Interviewer: The target is a bacterial nucleoside 2-deoxyribosyltransferase, with this sequence: MKSGEGHDEAMVFLAKTLEQKGLVSLLWTSDTVDVTLTEAGWNRIAELERGGSRAESKQVFVAMWFNPLLDGVWENGFRKAINATGYHALRVDLEEHNDKICDVIVAEIRKSQFVVADFTGHRGGVYFEAGFALGLDIPVIWTCKKDELLEIHFDTRQYNHIGWENEEDLFFRLKNRIEATIPA

The starting minibinder is: HGFITYARYRPPPPEKPNQVGMTLEVEIDGELHELDMNVNIPEADAGKSSLQVFSAVVLLFRDLIDEVYN

Predicted starting complex, target first:
């Protein structure tokens, strides 16, 4: 298989640079790339895990339901609003297969300046992620599609949820909430 | 500027228990870029879970993206 041909050029550059640094080895296929961490790669991971602080992080963990009907809401609501305020939205999709998956989510929440938790679809994992962030004193912005608020609001009445109607409404309400409640 | 906006973990399928699937989506200067990967868990790494391997790859890409684009 030719080296990286048919893949996104920026992603090919990044992957090959990791390989050139000796951190991974790569085997390219037409649809994917097989990646193997080297010993040097694992040593770098250990270094990175000892470092790092959320104090100046621009990462925002977004806890939400991964449903195609919400792809527009993610792109044009959550991601755009968070980007517009100088932060970077991250969401992590963990397929339901192993109930020990929480460690990855925990690590990403710990690295985040704040969390946006959307309760549309009432996914139990979102409640856990929001509660974990609260336990760490990481700010949480609470959102939900407006027509689902009655099913959630009675449980979390003390939190001022953004009840959004559509992507544009979510964008403006979330942007304004970030600017009003997250310290610069 | 560059940052990871999406990471998807796919657990190893039964026929390839030593391989975890993942997709990374990265925003670079307002444009989205995506790469599908299969991450091997060789015998030397038998003590690592598939989630640890997934997390390690995410961290290596994030570290490099910060160096190159930020």
């Amino acid at each position: 298989m030719k080296s990286g041909e048919g893949h996104d050029e920026a992603m090919v550059f990044l992957a090959k640079t990791l390989e050139q640094k000796g951190l991974v080895s790569l085997l390219w296929t037409s649809d994917t790339v097989d990646v193997t961490l080297t010993e040097a790669g694992w040593n770098r991971i250990a270094e990175l895990e000892r470092g790092g602080s959320r104090a100046e992080s621009k990462q925002v963990f977004v806890a939400m339901w991964f449903n195609p009907l919400l792809d527009g809401v993610w792109e044009n609501g959550f991601r755009k609003a968070i980007n517009a305020t100088g932060y970077h939205a991250l969401r992590v999709d963990l397929e339901e297969h192993n109930d020990k998956i929480c460690d990855v989510i925990v690590a990403e929440i710990r690295k985040s300046q704040f969390v946006v938790a959307d309760f549309t679809g009432h996914r139990g994992g979102v409640y856990f992620e929001a509660g974990f962030a609260l336990g760490l004193d990481i700010p949480v912005i609470w959102t939900c599609k407006k027509d689902e608020l009655l099913e959630i609001h009675f449980d979390t009445r003390q939190y001022n949820h953004i009840g959004w109607e559509n992507e544009e409404d979510l964008f403006f309400r979330l942007k304004n909430r970030i600017e009003a409640t997250i310290p610069a | 500027h560059g940052f990871i906006t999406y990471a998807r973990y796919r657990p190893p399928p039964p026929e390839k228990p030593n391989q975890v699937g993942m997709t990374l989506e990265v925003e670079i200067d307002g444009e989205l870029h995506e790469l599908d990967m299969n991450v091997n868990i060789p015998e030397a790494d038998a003590g690592k879970s598939s989630l640890q391997v997934f997390s390690a790859v995410v961290l290596l890409f994030r570290d490099l993206i910060d160096e190159v684009y930020n």

Designer: All structures and outcomes here are computed rather than measured, with each effect coming from a comparison of predicted interfaces.

Interviewer: What does F3V+N40I+D45W+E67R do to the binder?

Designer: It ranks level with the start, which remains the running best. On strand 3, I40 keeps the backbone hydrogen bond to target V35 but trades a hydrogen bond to T36 for packing against D34. V3 still meets target H88, and loop residue W45 lies against target E39 and W42. In the helix, R67 loses the salt bridge to target K21 and brings positive charge near R44.

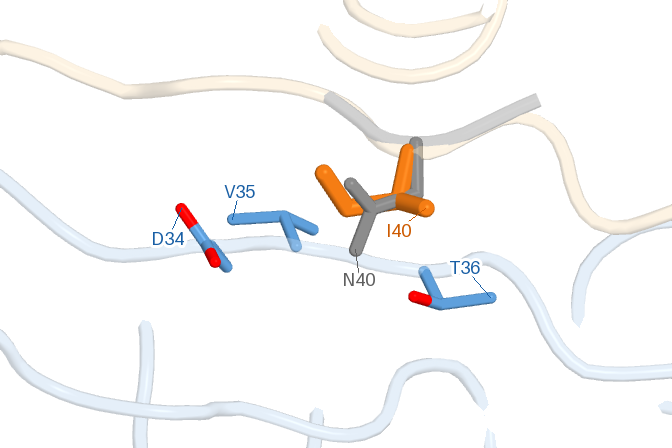
Binder swap N40I beside target D34, V35 and T36, with the old side chain gray, the new one orange and target residues blue. Throughout, dashed lines are the polar contacts of just the one model drawn; some don't hold up in repeat predictions, and the text doesn't count them.

Interviewer: What about R10N+E34R+N40L+L59I?

Designer: It is predicted to bind about as well as the start, and is not kept. Binder strand positions 10 and 34 only graze the target, before and after. L40 behaves like I40, while helix residue I59 preserves leucine's hydrophobic contacts with target I45 and L48.

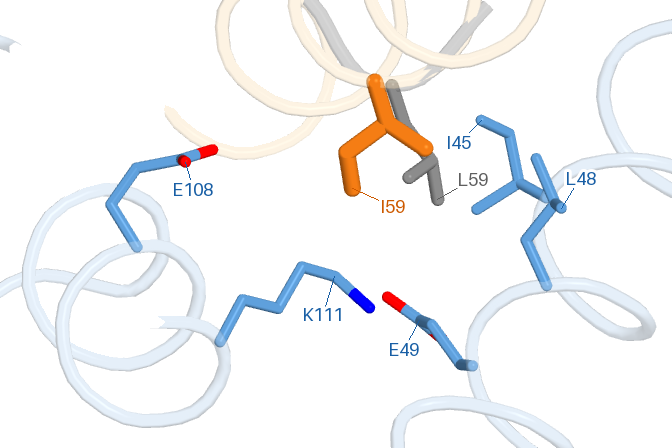
Binder swap L59I with target I45, L48 and K111.

Interviewer: How does A7Q+A44K fare?

Designer: The score is essentially unchanged, so the start stays. On strand 1, Q7 keeps alanine's backbone bonds, reaches target L90 and V92, and hydrogen-bonds to E108. Loop residue K44 adds a bond to the backbone of target L37. Some helix packing disappears, which may offset these additions.

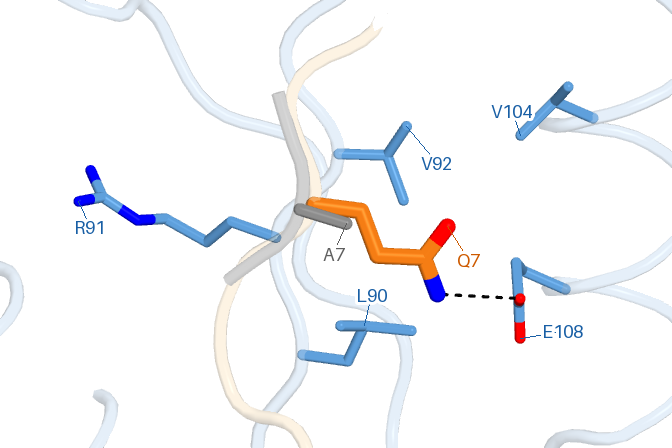
Binder swap A7Q among target L90, V92 and E108.

Interviewer: And V39L+D45Y?

Designer: It ties with the start in silico and is set aside. On strand 3, L39 rests against target V35 as valine does. Y45 retains the contact with target W42 but lacks aspartate's hydrogen bond, suggesting that bond is dispensable.

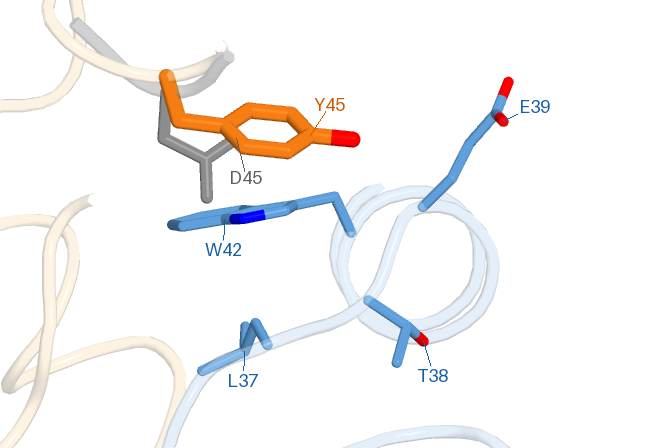
Binder swap D45Y near target E39 and W42.

Interviewer: What comes of R10K+E34M?

Designer: The ranking hardly moves, and neither swap is kept. Old and new side chains alike only brush the target, position 10 at target E95 and position 34 at target D8 and M11, so there is probably little to gain or lose.

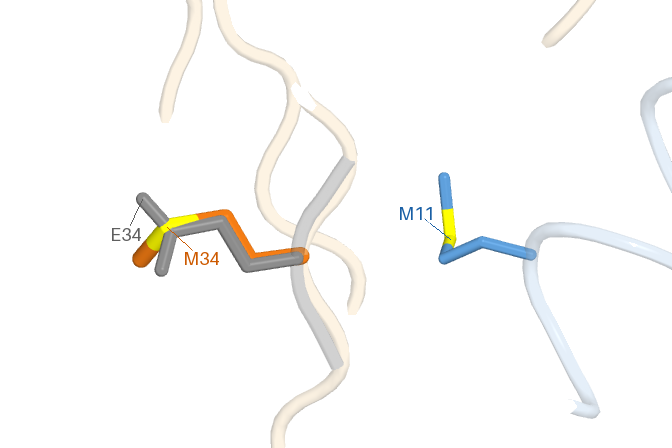
Binder swap E34M beside target M11.

Interviewer: What happens with Q52L+E67G in the helix?

Designer: Predicted binding is much the same, leaving the start in place. Either side chain at binder position 52 makes only glancing contact with target W42. G67 gives up the salt bridge to target K21, as R67 does, so that pairing seems to matter little.

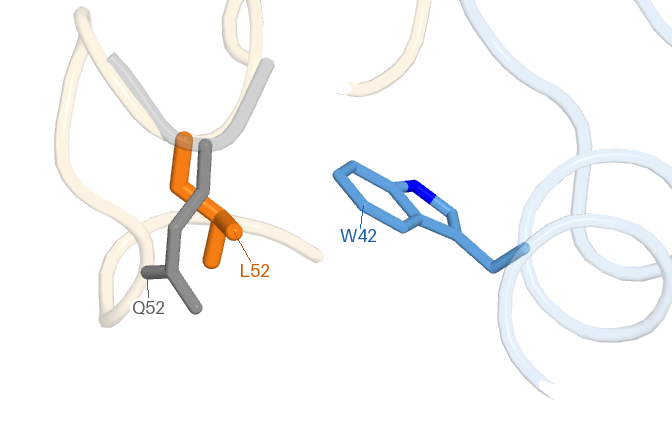
Binder swap Q52L beside target W42.

Interviewer: How about A7E+Y9N+N40Q+R62S?

Designer: It ranks alongside the start and is not adopted. Binder positions 7 and 9 lose their backbone pairing with the target strand carrying R91 and D93. In the helix, S62 drops arginine's bonds to target Q59 and E108, along with its proximity to positively charged K111. Q40 exchanges target T36 for D34. The contacts don't explain why these losses cost so little.

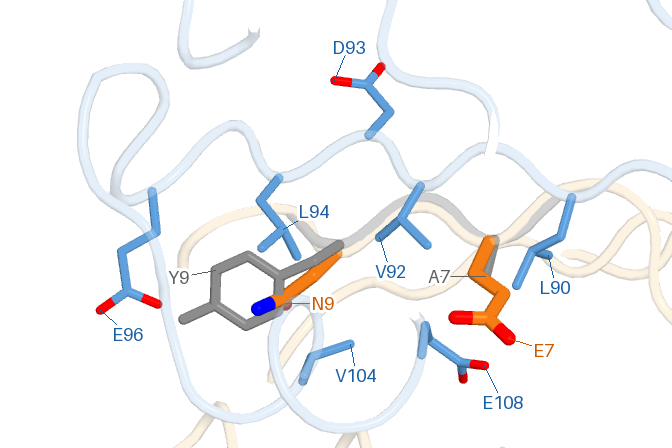
Binder swaps A7E+Y9N with target V92, D93 and L94.

Interviewer: What does F3Y+Y6N+A7Q+E34R give?

Designer: This variant is predicted to bind better and becomes the running best. On strand 1, Y3 keeps an aromatic ring against target H88 and adds a hydrogen bond to N83, presumably through its hydroxyl. Q7 again reaches target L90, V92 and E108. N6 gives up most of tyrosine's contact with target F66, R91 and D93, and R34 stays peripheral. Since A7Q and E34R also occur in neutral variants, Y3 is a plausible contributor, but no swap is isolated.

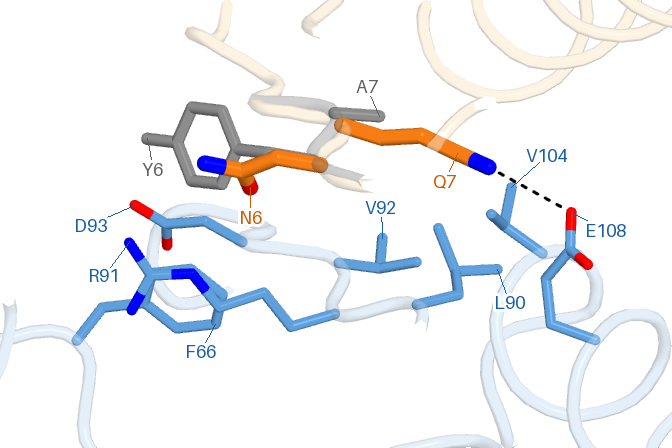
Binder swaps A7Q+Y6N among target F66, L90, R91, D93 and E108.

Interviewer: From there, what does I4A+M37I do?

Designer: It underperforms in silico and is dropped. Binder position 4 on strand 1 remains marginal, and I37 on strand 3 meets target V33 and V35 as methionine does. Elsewhere, binder T5 and Q7 lose hydrogen bonds to target A89 and E108, so strand 1 may sit less well.

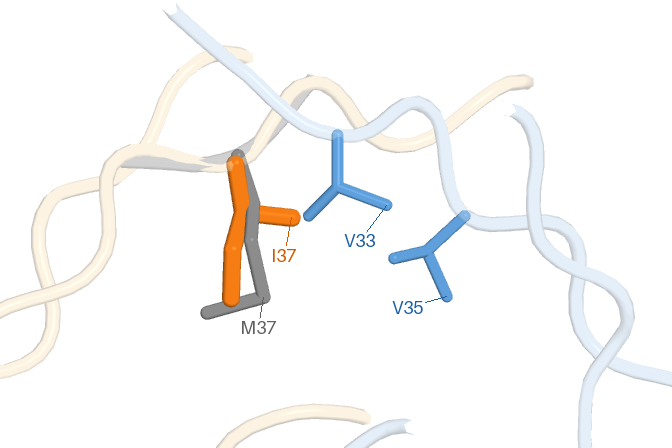
Binder swap M37I against target V33 and V35.

Interviewer: And the helix swaps L59I+L60I+F61W+L64Y?

Designer: The result is expected to be a weaker binder, so the running best holds. I60 loses leucine's contacts with target L23 and L37, and the bulkier W61 leaves target M11 and L14 while reaching V35. I59 and Y64 gain neighbors, but the binder shifts and its T5 loses backbone pairing with target R91. The reshaped helix face probably fits less well despite remaining largely hydrophobic.

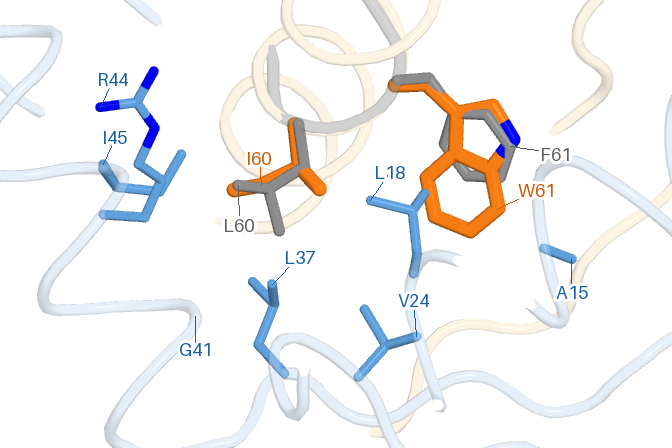
Binder swaps L60I+F61W near target A15, L18 and I45, with the old binder laid onto the new pose.

Interviewer: Where does Y3W+V26A+D36S+R62Y land?

Designer: It is on a par with the running best by the score, and is not kept. W3 loses contact with target N83 and H88, A26 on strand 2 scarcely reaches target M11, and S36 preserves strand 3's backbone bond to target V33. Y62 replaces the salt bridge to target E108 with packing against C102 and hydrogen bonds to D103. The binder moves, and its new contacts may balance those lost.

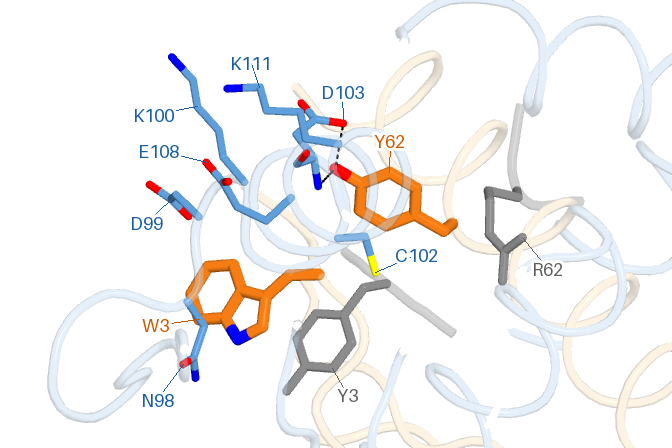
Binder swaps R62Y+Y3W with target C102, D103 and E108.

Interviewer: What is the effect of L64A+V68R?

Designer: It outperforms the running best in silico, and both helix swaps carry forward. A64 touches only target L18, where leucine also covers L14 and T17. R68 lies against target F13 as valine does. No new contact explains the gain. Alanine and arginine both favor helices, particularly compared with valine, which might help, but their effects are not separated.

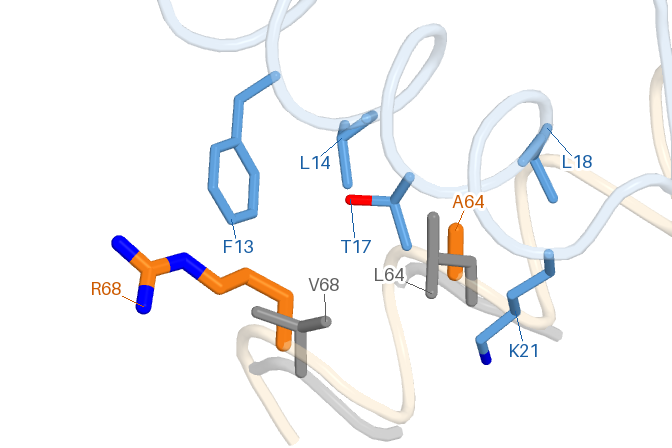
Binder swaps L64A+V68R with target F13, L14, T17 and L18.

Interviewer: How does N6Y+R8K compare?

Designer: It ranks no better or worse, so the running best is unchanged. Y6 recovers its packing against target F66 and its hydrogen bond to D93. K8 still touches target D93 but loses arginine's salt bridge there. The effects may cancel, or both may be small.

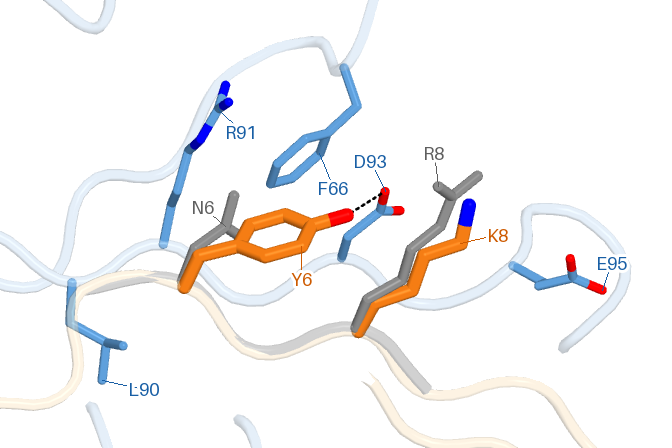
Binder swaps N6Y+R8K near target F66, R91 and D93.

Interviewer: What about N6I+Q7K+Y9R+L59D?

Designer: It is predicted to bind far worse and is discarded. I6 still touches target R91, and K7 and D59 form salt bridges to target E108 and K111, respectively. However, binder positions 7 and 9 lose their backbone pairing, R9 leaves target L94, and D59 loses leucine's contact with target I45. Because an earlier variant tolerates losing that pairing, a charge on the hydrophobic helix face is a reasonable suspect, though unproven.

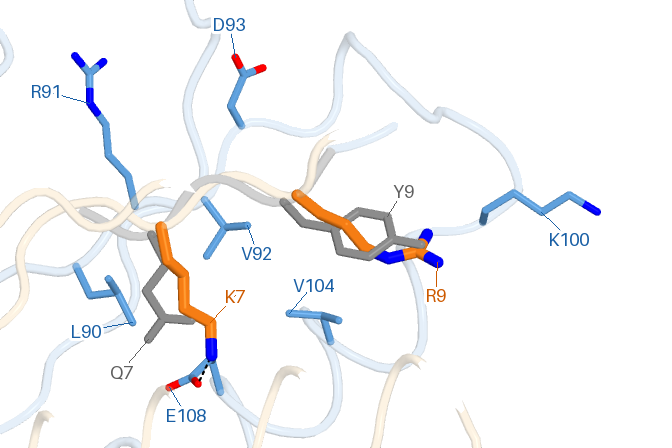
Binder swaps Q7K+Y9R with target R91, V92, D93 and E108.

Interviewer: And V53T+R62Y?

Designer: That pair is inferior by the score and is not retained. T53 keeps valine's contact with target W42 but puts a polar hydroxyl on the helix. Y62 again leaves target E108 for C102 and D103. The binder shifts, and its Y3 loses target N83 and H88. Another R62Y variant shifts without penalty, so tyrosine alone cannot be blamed.

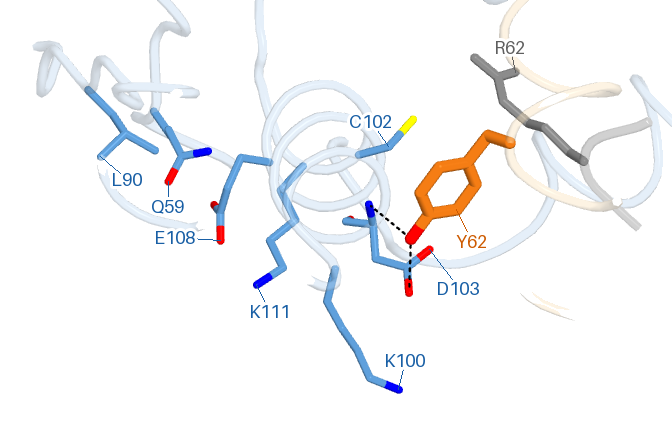
Binder swap R62Y among target C102, D103, E108 and K111.

Interviewer: What does V26Y+L60F do?

Designer: It ranks far worse, and the running best stands. Y26 adds target L14 to valine's contact with M11. F60 keeps all of leucine's partners and also meets target V24, G41 and L48. Meanwhile, binder A56 and A64 lose contact with target L37 and L18, respectively. The larger rings may crowd the interface and keep the helix from settling.

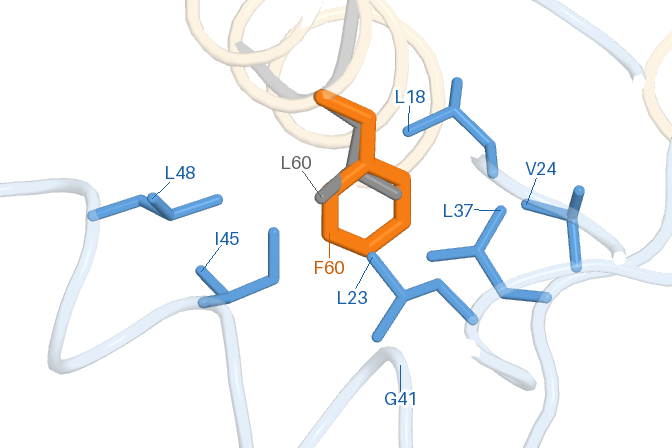
Binder swap L60F among target L18, L23, V24, L37 and I45.

Interviewer: Which design is best overall?

Designer: The one carrying F3Y+Y6N+A7Q+E34R and L64A+V68R. It ranks far better than the start, and its interface is predicted with confidence. Its sequence is: HGYITNQRYRPPPPEKPNQVGMTLEVEIDGELHRLDMNVNIPEADAGKSSLQVFSAVVLLFRDAIDERYN

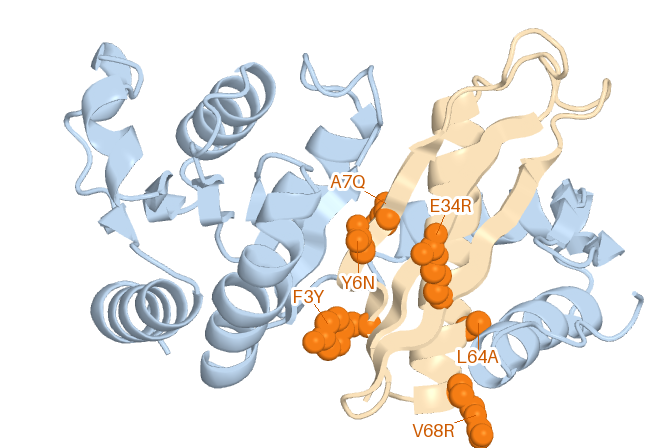
The whole final complex, with the target pale blue, the binder pale orange and side chains that differ from the start as orange spheres.

Interviewer: What does this target want from a binder?

Designer: The predictions favor a closely fitted hydrophobic helix together with backbone pairing: binder strand 1 along target R91 and D93, and strand 3 along target V33 and V35. On the helix, they favor leucine at 60 among target L18, L23, L37 and I45, phenylalanine at 61 against target M11 and L14, and leucine or isoleucine at 59. Small A64 and long, charged R68 are favored as a pair. On strand 1, the preferred combination includes Y3 and Q7, which both pack and hydrogen-bond, reaching target N83 and E108.

Binder positions 10, 34, 40, 45 and 67 appear tolerant. The predictions argue against extra aromatic bulk around binder positions 26, 60 and 61, and against trading hydrophobic contact at 59 for a salt bridge, although each warning comes from swaps made in combination.